# Reading the interface between a minibinder and a DUF480 protein

The target is a bacterial DUF480 domain-containing protein, or possibly one domain of it: MDFVLTDAEVRVLGCLIEKEMATPDYYPLSLNALQNACNQTSNRDPVVSYDEKTVADALEALKTKRLVTQDQLGRVPKYSELFLKSANLVQREAAVLCVLMLRGAQTVGEIRGRTERLHSFASLEEAQKTLQTLEEWGYVALLPRQPGRKESRYAHLLSGPPENKEEAPSESALRNEPMENEAVAKLENEVKSLRQELEELKRTLHDFKAQFQ

The starting design is a 73-residue helical minibinder: SVEKLVEAAKAFLQALEALAKEGAPQDVLDDFVQGFFDSADDAIEAMSEDEKEEARKFIQELYEFLREWKRRR

This is the structural model for those sequences.
Amino acid sequence: MDFVLTDAEVRVLGCLIEKEMATPDYYPLSLNALQNACNQTSNRDPVVSYDEKTVADALEALKTKRLVTQDQLGRVPKYSELFLKSANLVQREAAVLCVLMLRGAQTVGEIRGRTERLHSFASLEEAQKTLQTLEEWGYVALLPRQPGRKESRYAHLLSGPPENKEEAPSESALRNEPMENEAVAKLENEVKSLRQELEELKRTLHDFKAQFQ
Amino acid sequence: SVEKLVEAAKAFLQALEALAKEGAPQDVLDDFVQGFFDSADDAIEAMSEDEKEEARKFIQELYEFLREWKRRR
């Protein structure tokens, strides 16, 4: 590979690949949709809060590296990835690389489980063969088994060779207790709002169904 | 829970219809739909494995419904 990506560039590129595979009818993505995808709270490790400028700067860098293209066929610019075609990757390979980009180093079993919504592997062996192919092509590497782990993990190589920096789990950044209390309060308010809207929804739902029945 | 997801989907469809009736551009509608599926993805990940299968089936059916709705516009 003739490029080295930053963490933000990997996240942005990984999100484009993910949404292309998962929701193709709403791809390519606007800057706003891409920022939301980068900042998802699940299927992301680490969980981040990129602002619009961070995502835009990553997109510009990826465009310079010819890994992303921008179009403006509609009202706002939309972004799509160029990496999968350039790398000649098929769906199973794209799914594996995508989850490694979005969630970091993983065992074969974790990869198989986490790719299910993008590509269904019939067996662990098929997932392992896919990883071996990606490793032969230089997109992933098997990390040395760390003390206390039962299995070695694979990592992507889009940011260069891994330095074996699985940092000590600084899970305190993920244990945001004030944010956890706010999340609970938000959920309770949403439930109250949904109950109030349920009666209004009953009146308007038939119009939606009539459009398609 | 799957029931919460279904209720969120109903509220989402109501809001989508309102935006479309107000003449929102298609890119605004697309962003709104993508945002819902992103949020559903997060909610499903928090569910038990039994609930995940049911929730994913529901979301796939909703996706196909919205795909057809978009085509008719």
């Amino acid at each position: 590979m003739d490029f080295v990506l930053t963490d933000a560039e990997v996240r942005v590129l990984g999100c484009l690949i993910e949404k292309e595979m998962a929701t193709p009818d709403y791809y390519p993505l606007s800057l706003n949709a891409l920022q939301n995808a980068c900042n998802q709270t699940s299927n992301r490790d680490p969980v981040v809060s990129y602002d619009e400028k961070t995502v835009a700067d990553a997109l510009e860098a990826l465009k310079t590296k010819r890994l992303v293209t921008q179009d403006q066929l509609g009202r706002v610019p939309k972004y799509s990835e160029l990496f999968l075609k350039s790398a000649n990757l098929v769906q199973r390979e794209a799914a594996v690389l995508c989850v490694l980009m979005l969630r970091g180093a993983q065992t074969v079993g974790e990869i198989r489980g986490r790719t299910e919504r993008l590509h269904s592997f019939a067996s662990l062996e098929e997932a392992q063969k896919t990883l071996q192919t990606l490793e032969e092509w230089g997109y992933v590497a098997l990390l040395p088994r760390q003390p206390g782990r039962k299995e070695s993990r694979y990592a992507h190589l889009l940011s260069g060779p891994p330095e074996n920096k699985e940092e000590a789990p600084s899970e305190s950044a993920l244990r945001n207790e004030p944010m956890e209390n706010e999340a609970v309060a938000k959920l309770e308010n949403e439930v109250k709002s949904l109950r109030q809207e349920l009666e209004e929804l009953k009146r308007t739902l038939h119009d939606f169904k009539a459009q398609f029945q | 829970s799957v029931e919460k997801l279904v209720e969120a989907a109903k509220a989402f469809l109501q809001a989508l219809e309102a935006l479309a009736k107000e003449g929102a551009p298609q890119d605004v509608l697309d962003d709104f739909v993508q945002g819902f599926f992103d949020s559903a993805d997060d909610a499903i990940e928090a569910m038990s494995e039994d609930e995940k299968e049911e929730a994913r089936k529901f979301i796939q059916e909703l996706y196909e419904f919205l795909r057809e709705w978009k085509r008719r516009r």

The site is largely polar. The binder's second helix runs past target K19, T23, Y26, S30 and the Q40 to N43 loop, with target arginines R75, R103 and R117 along the way. Its third helix meets target D25 and Y26, while its first touches target L201.

All structures and changes in binding here are computed, not measured. Each candidate adds mutations to the best design so far, called the template.

## 1. Binder positions 33 and 56

The mutations are V to T at position 33 and R to Y at position 56. V33 rests against target Y26, while R56, in helix 3, has no lasting contact. This candidate's predicted binding is stronger than the template's, and both mutations carry forward.

The binder settles differently, with T33 still against target Y26 and Y56 lying on target R117. An aromatic ring may suit that arginine better than another positive charge, though neither mutation is tested alone.

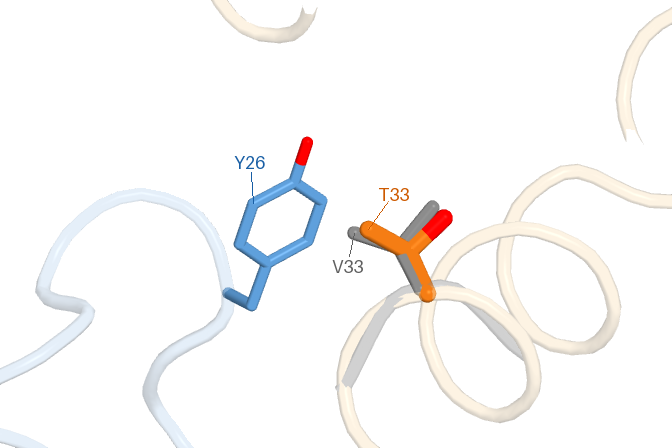
V to T at position 33 beside target Y26, with the old binder laid onto the new pose, the old side chain gray, the new orange and the target blue. These views use one predicted model apiece and draw its polar contacts as dashes; the description keeps to bonds found in a majority of the models.

## 2. Binder positions 34 and 63

Next come Q to I at position 34 and Y to R at position 63. Q34 hydrogen-bonds to target T23 and touches Y26. Y63 nestles against target T23, D25 and Y26, hydrogen-bonding to D25's side chain and backbone. The pair is predicted to disfavor complex formation strongly.

No reliable pose emerges. Isoleucine cannot make glutamine's hydrogen bond and arginine lacks tyrosine's ring, so either could be responsible.

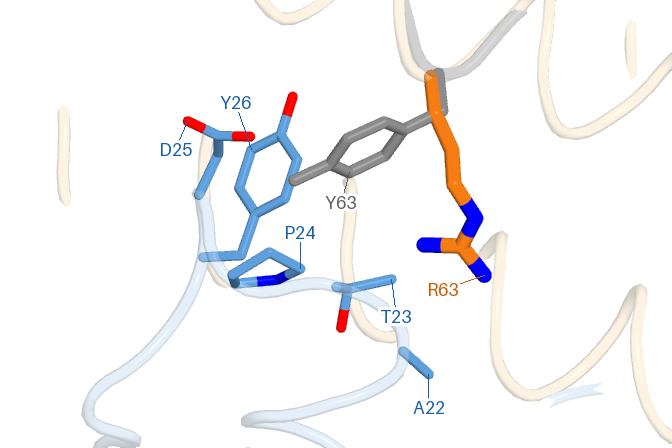
Y to R at position 63 near target T23, D25 and Y26, laid onto the template's pose.

## 3. Binder positions 67 and 70

This candidate has R to M at position 67 and K to L at position 70. R67 forms a salt bridge with target D25, and K70 hydrogen-bonds to that residue's backbone. With these mutations, predicted binding declines sharply.

The binder cannot be placed with confidence. Both replacements are nonpolar, which probably leaves target D25 short of partners.

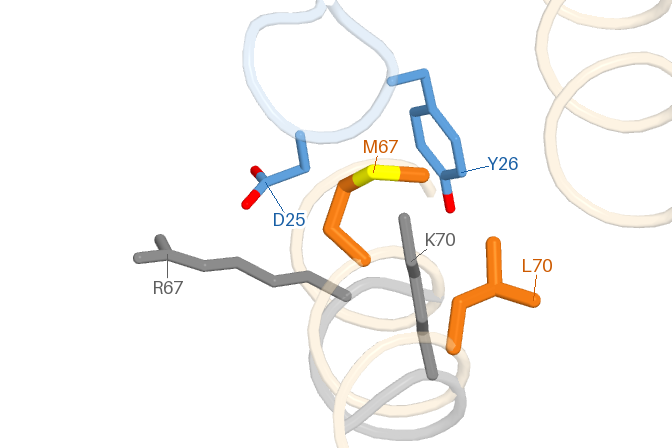
R to M at position 67 and K to L at position 70 near target D25 and Y26, laid onto the template's pose.

## 4. Binder positions 39 and 46

Helix 2 receives S to A at position 39 and A to E at position 46. Neither original residue consistently touches the target. The target is expected to be bound better than by the template, and both mutations carry forward.

In an adjusted pose, E46 hydrogen-bonds to target S42, extending the binder's acidic stretch along that loop. A39 makes no regular contact but may help by stabilizing the helix, so the credit cannot be divided.

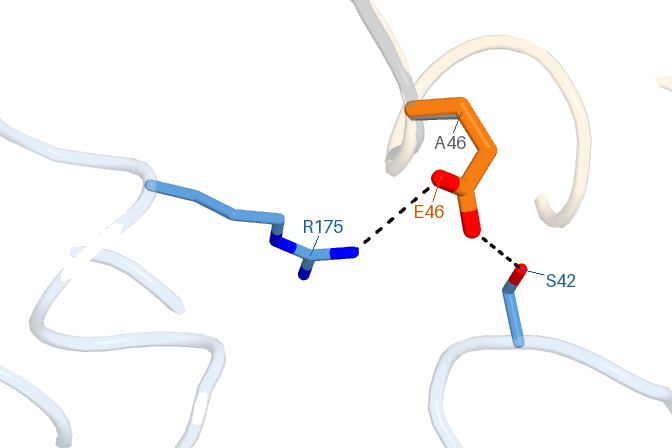
A to E at position 46 with target S42 and R175, the old binder laid onto the new pose.

## 5. Binder positions 27 and 54

The mutations are D to E at position 27 and E to D at position 54. D27 sits against target R75 and V76, forming a salt bridge with R75. E54 has no regular target partner. The candidate is predicted to underperform the template by a wide margin.

E27 still touches target R75 but loses the salt bridge and the V76 contact, and D54 remains unengaged. The extra methylene probably misplaces the charge at 27, although aspartate at 54 could also weaken helix 3.

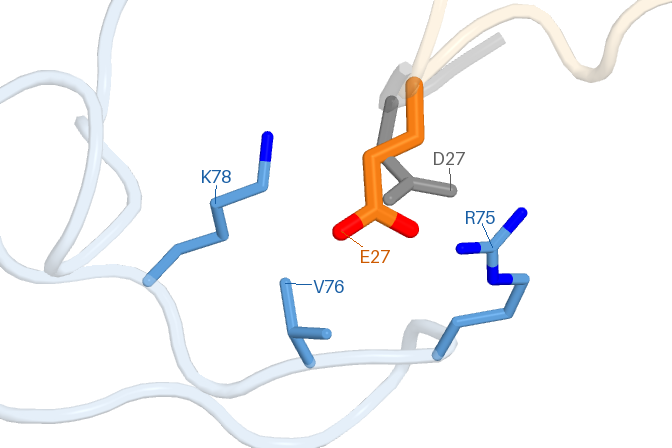
D to E at position 27 with target R75, V76 and K78.

## 6. Binder positions 17 and 30

Here we have E to W at position 17 and D to A at position 30. E17 does not consistently reach the target, whereas D30 leans on target Y26. With both included, the binder is expected to fall far behind the template.

There is no trustworthy pose to inspect. Alanine may give up the contact with Y26, or the bulky tryptophan may be hard to accommodate.

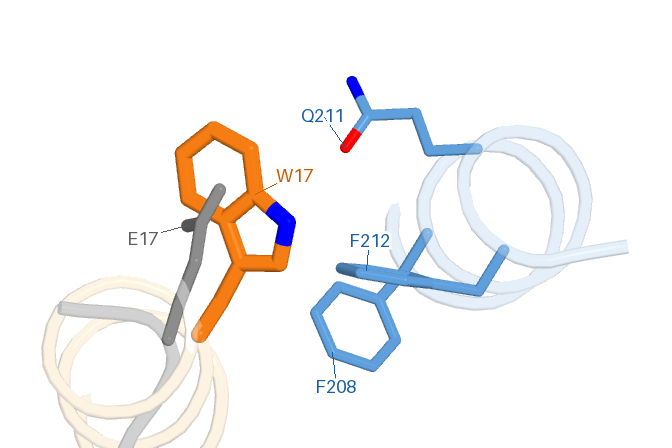
E to W at position 17 near target F208, Q211 and F212.

## 7. Binder positions 32 and 63

F to L at position 32 accompanies Y to R at position 63. F32 has no lasting target contact, while Y63 engages target T23, D25 and Y26. Binding is computed to be much weaker than the template's.

The placement is uncertain. The arginine is shared with candidate 2, which points toward position 63, though losing F32 could disturb the binder's own fold.

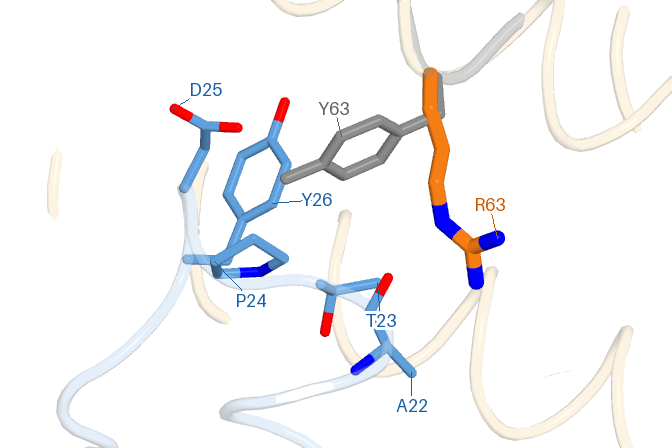
Y to R at position 63 beside target A22 through Y26, laid onto the template's pose.

## 8. Binder positions 46 and 68

This candidate carries E to R at position 46 and E to Q at position 68. E46 hydrogen-bonds to target S42, and E68 has no consistent partner. In the prediction, the pair heavily disfavors complex formation.

The binder moves, and R46 forms a salt bridge with target E190 in place of the S42 bond. Q68 stays unengaged, while binder D41 loses its packing against target R117. The new salt bridge seems to come at the expense of the existing fit.

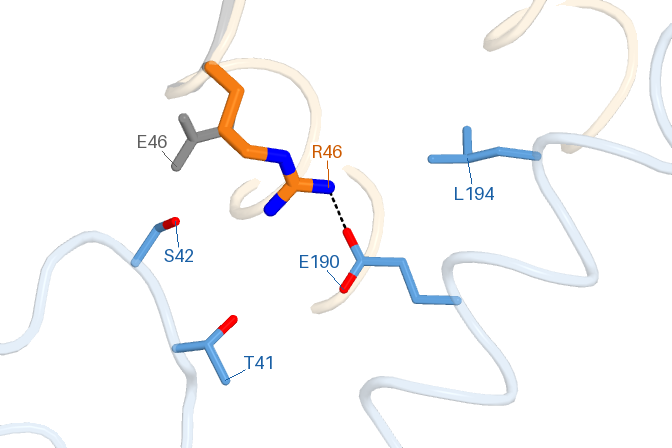
E to R at position 46 with target T41, S42, E190 and L194, the old binder laid onto the new pose.

## 9. Binder positions 3 and 27

The mutations are E to Q at position 3 and D to Q at position 27. E3 lies outside the interface, while D27 pairs with target R75 and touches V76. Once they are introduced, modelled binding drops steeply.

No dependable pose results. Glutamine is uncharged and, like the glutamate in candidate 5, longer than aspartate, so position 27 plausibly needs a short acid.

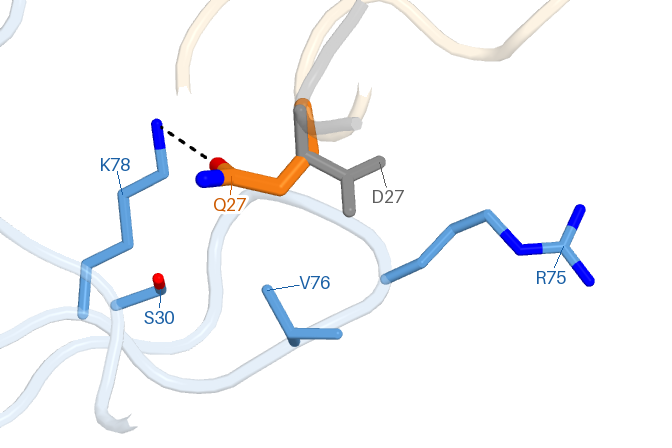
D to Q at position 27 with target S30, R75, V76 and K78.

## 10. Binder positions 17 and 33

Now E to K at position 17 joins T to I at position 33. E17 has no regular contact, and T33 rests on target Y26. The target is predicted to be bound far less well than by the template.

K17 grazes target Q211 and F212, and I33 keeps the Y26 contact. However, the binder is repositioned, and its D41, D42 and E45 lose packing against target R117, Q40 and N43, respectively. Either mutation might displace helix 2, weakening distant contacts.

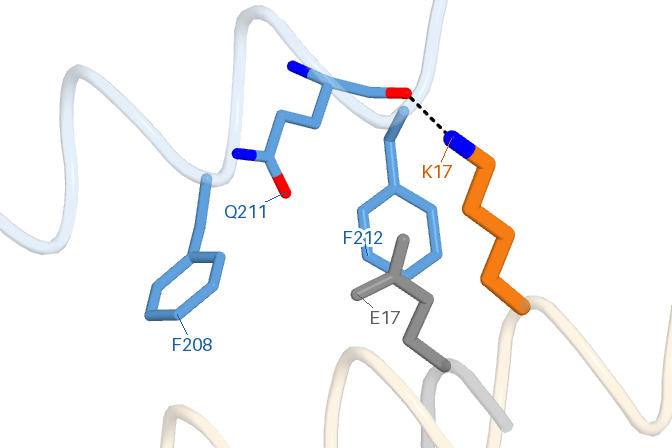
E to K at position 17 with target F208, Q211 and F212.

## 11. Binder positions 6 and 66

This candidate combines V to I at position 6 with L to K at position 66. V6 makes no lasting target contact, and L66 only brushes target Y26. It is expected to underperform the template badly.

The binder's position is unresolved, and such sparse contacts do not explain the result. Lysine may put a charge where the binder's helices need nonpolar packing.

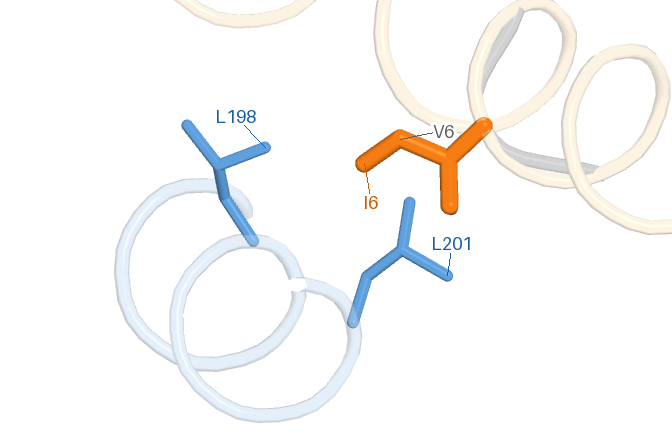
V to I at position 6 near target L198 and L201, laid onto the template's pose.

## 12. Binder positions 34 and 58

The mutations are Q to T at position 34 and F to L at position 58. Q34 hydrogen-bonds to target T23, while F58 has no consistent target partner. With both present, the binder is predicted to trail the template.

In a changed pose, L58 meets target L198 and L201, and binder E54 also reaches L198. T34 loses the hydrogen bond and only skims target Y26 and A33. Binder F37 and D41 lose packing against target T23 and R117, respectively. The peripheral gains apparently cannot offset these central losses.

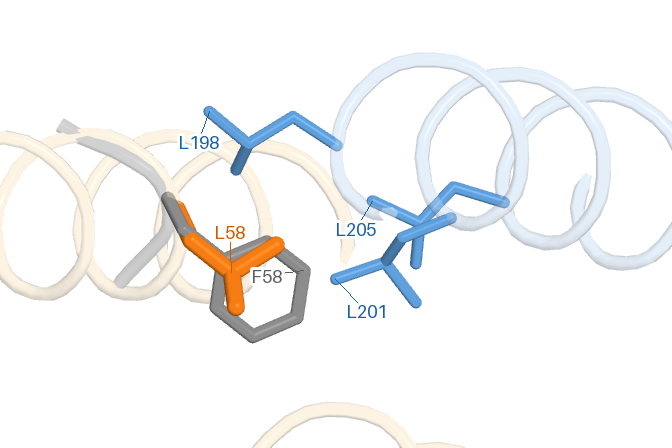
F to L at position 58 with target L198, L201 and L205.

## 13. Binder positions 31 and 66

Next are D to N at position 31 and L to F at position 66. D31 hydrogen-bonds to target S30, and L66 lightly touches target Y26. Predicted binding is far weaker than the template's.

No pose is convincing. Asparagine may be a poorer acceptor for the serine hydroxyl, or phenylalanine may crowd a space that suits leucine.

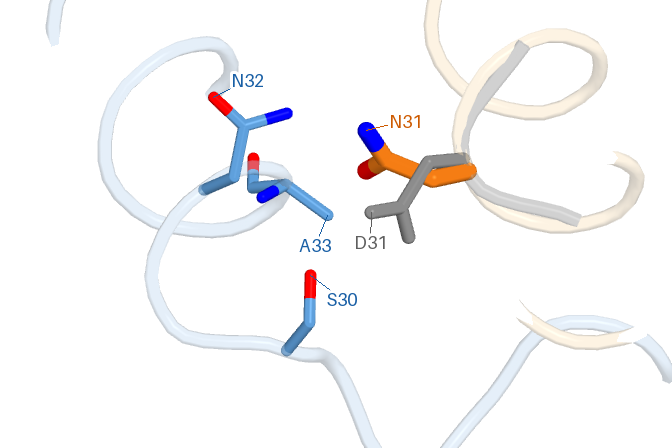
D to N at position 31 near target S30, N32 and A33, laid onto the template's pose.

## 14. Binder positions 56 and 63

This candidate has Y to Q at position 56 and Y to W at position 63. Y56 lies on target R117, and Y63 both touches and hydrogen-bonds to the loop around target D25. Modelling suggests that the pair greatly disfavors complex formation.

The arrangement of the complex is uncertain. Tryptophan is aromatic but larger and lacks the hydroxyl, so a ring alone may not suffice at 63. The ring lost at 56 could matter just as much.

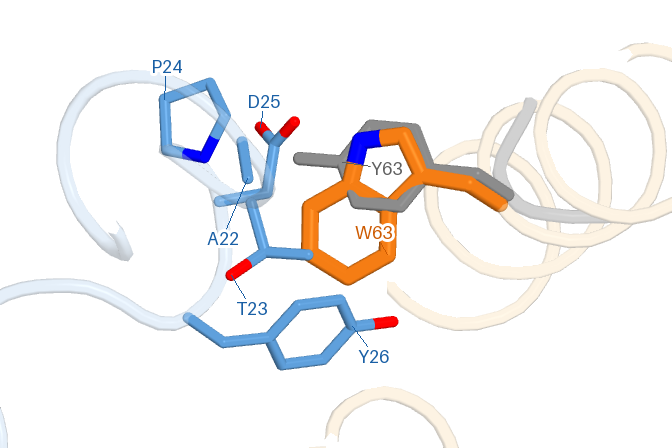
Y to W at position 63 beside target A22 through Y26, laid onto the template's pose.

## 15. Binder positions 27 and 33

D to Q at position 27 comes with T to I at position 33. D27 contacts target R75 and V76, and T33 contacts target Y26. When both enter the template, computed binding falls a long way.

The binder finds no reliable placement. Each mutation has already appeared in a much lower-ranked candidate, so both remain suspects.

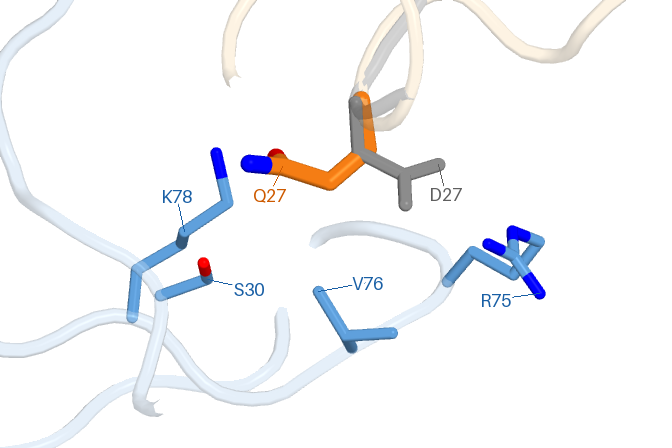
D to Q at position 27 near target S30, R75, V76 and K78, laid onto the template's pose.

## 16. Binder positions 13 and 63

The mutations are L to M at position 13 and Y to R at position 63. L13 rests against target F208, and Y63 against target T23, D25 and Y26. The target is expected to be bound much worse than by the template.

The pose cannot be trusted. Arginine at 63 has now fared poorly alongside three different mutations, suggesting that a charge complementary to target D25 cannot replace tyrosine's fit.

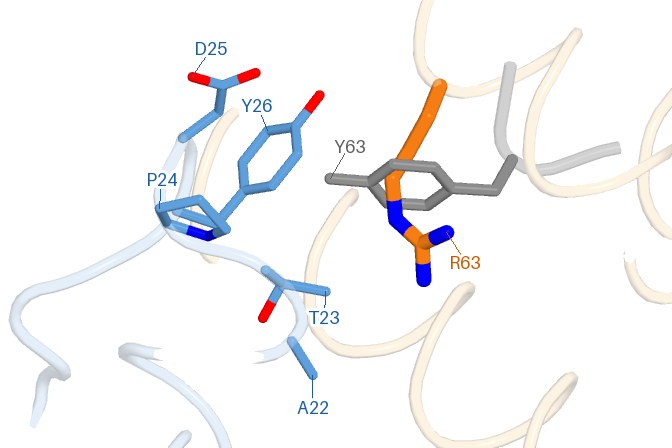
Y to R at position 63 with target A22 through Y26.

## What this target wants from a binder

The best design is candidate 4, which carries T33, A39, E46 and Y56: SVEKLVEAAKAFLQALEALAKEGAPQDVLDDFTQGFFDAADDAIEEMSEDEKEEAYKFIQELYEFLREWKRRR

It is predicted to bind far better than the starting design, and its modelled interface is confident.

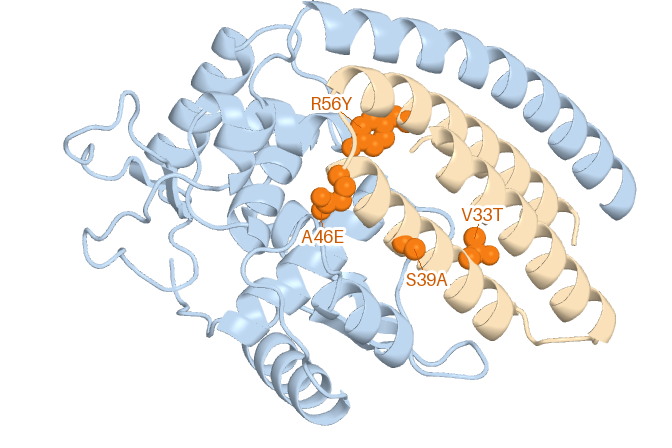
The final complex, with the target pale blue, the binder pale orange and side chains that differ from the start as orange spheres.

The predictions favor an acidic, hydrogen-bonding face on binder helix 2. That means a short acid at 27 for target R75, aspartate at 31 for target S30, glutamine at 34 for target T23 and glutamate at 46 for target S42. Binder D38, D41 and E45 form salt bridges with target K19, R117 and R103, respectively, and binder D42 hydrogen-bonds along target Q40 to S42. These four are never mutated, so their importance is inferred from contacts.

On helix 3, the predictions favor tyrosine at 63 against target T23, D25 and Y26, positive hydrogen-bond donors at 67 and 70 near target D25, and tyrosine at 56 on target R117. Elsewhere, binder D30 and T33 touch target Y26, binder F37 covers target T23, and binder L13 meets target F208.

They argue against lengthening or neutralizing binder D27, replacing Y63, reversing the charge at 46, changing L66 to lysine or phenylalanine, and gaining peripheral contacts at the cost of helix 2's fit. Because every mutation comes with a partner, each single-position preference remains an inference.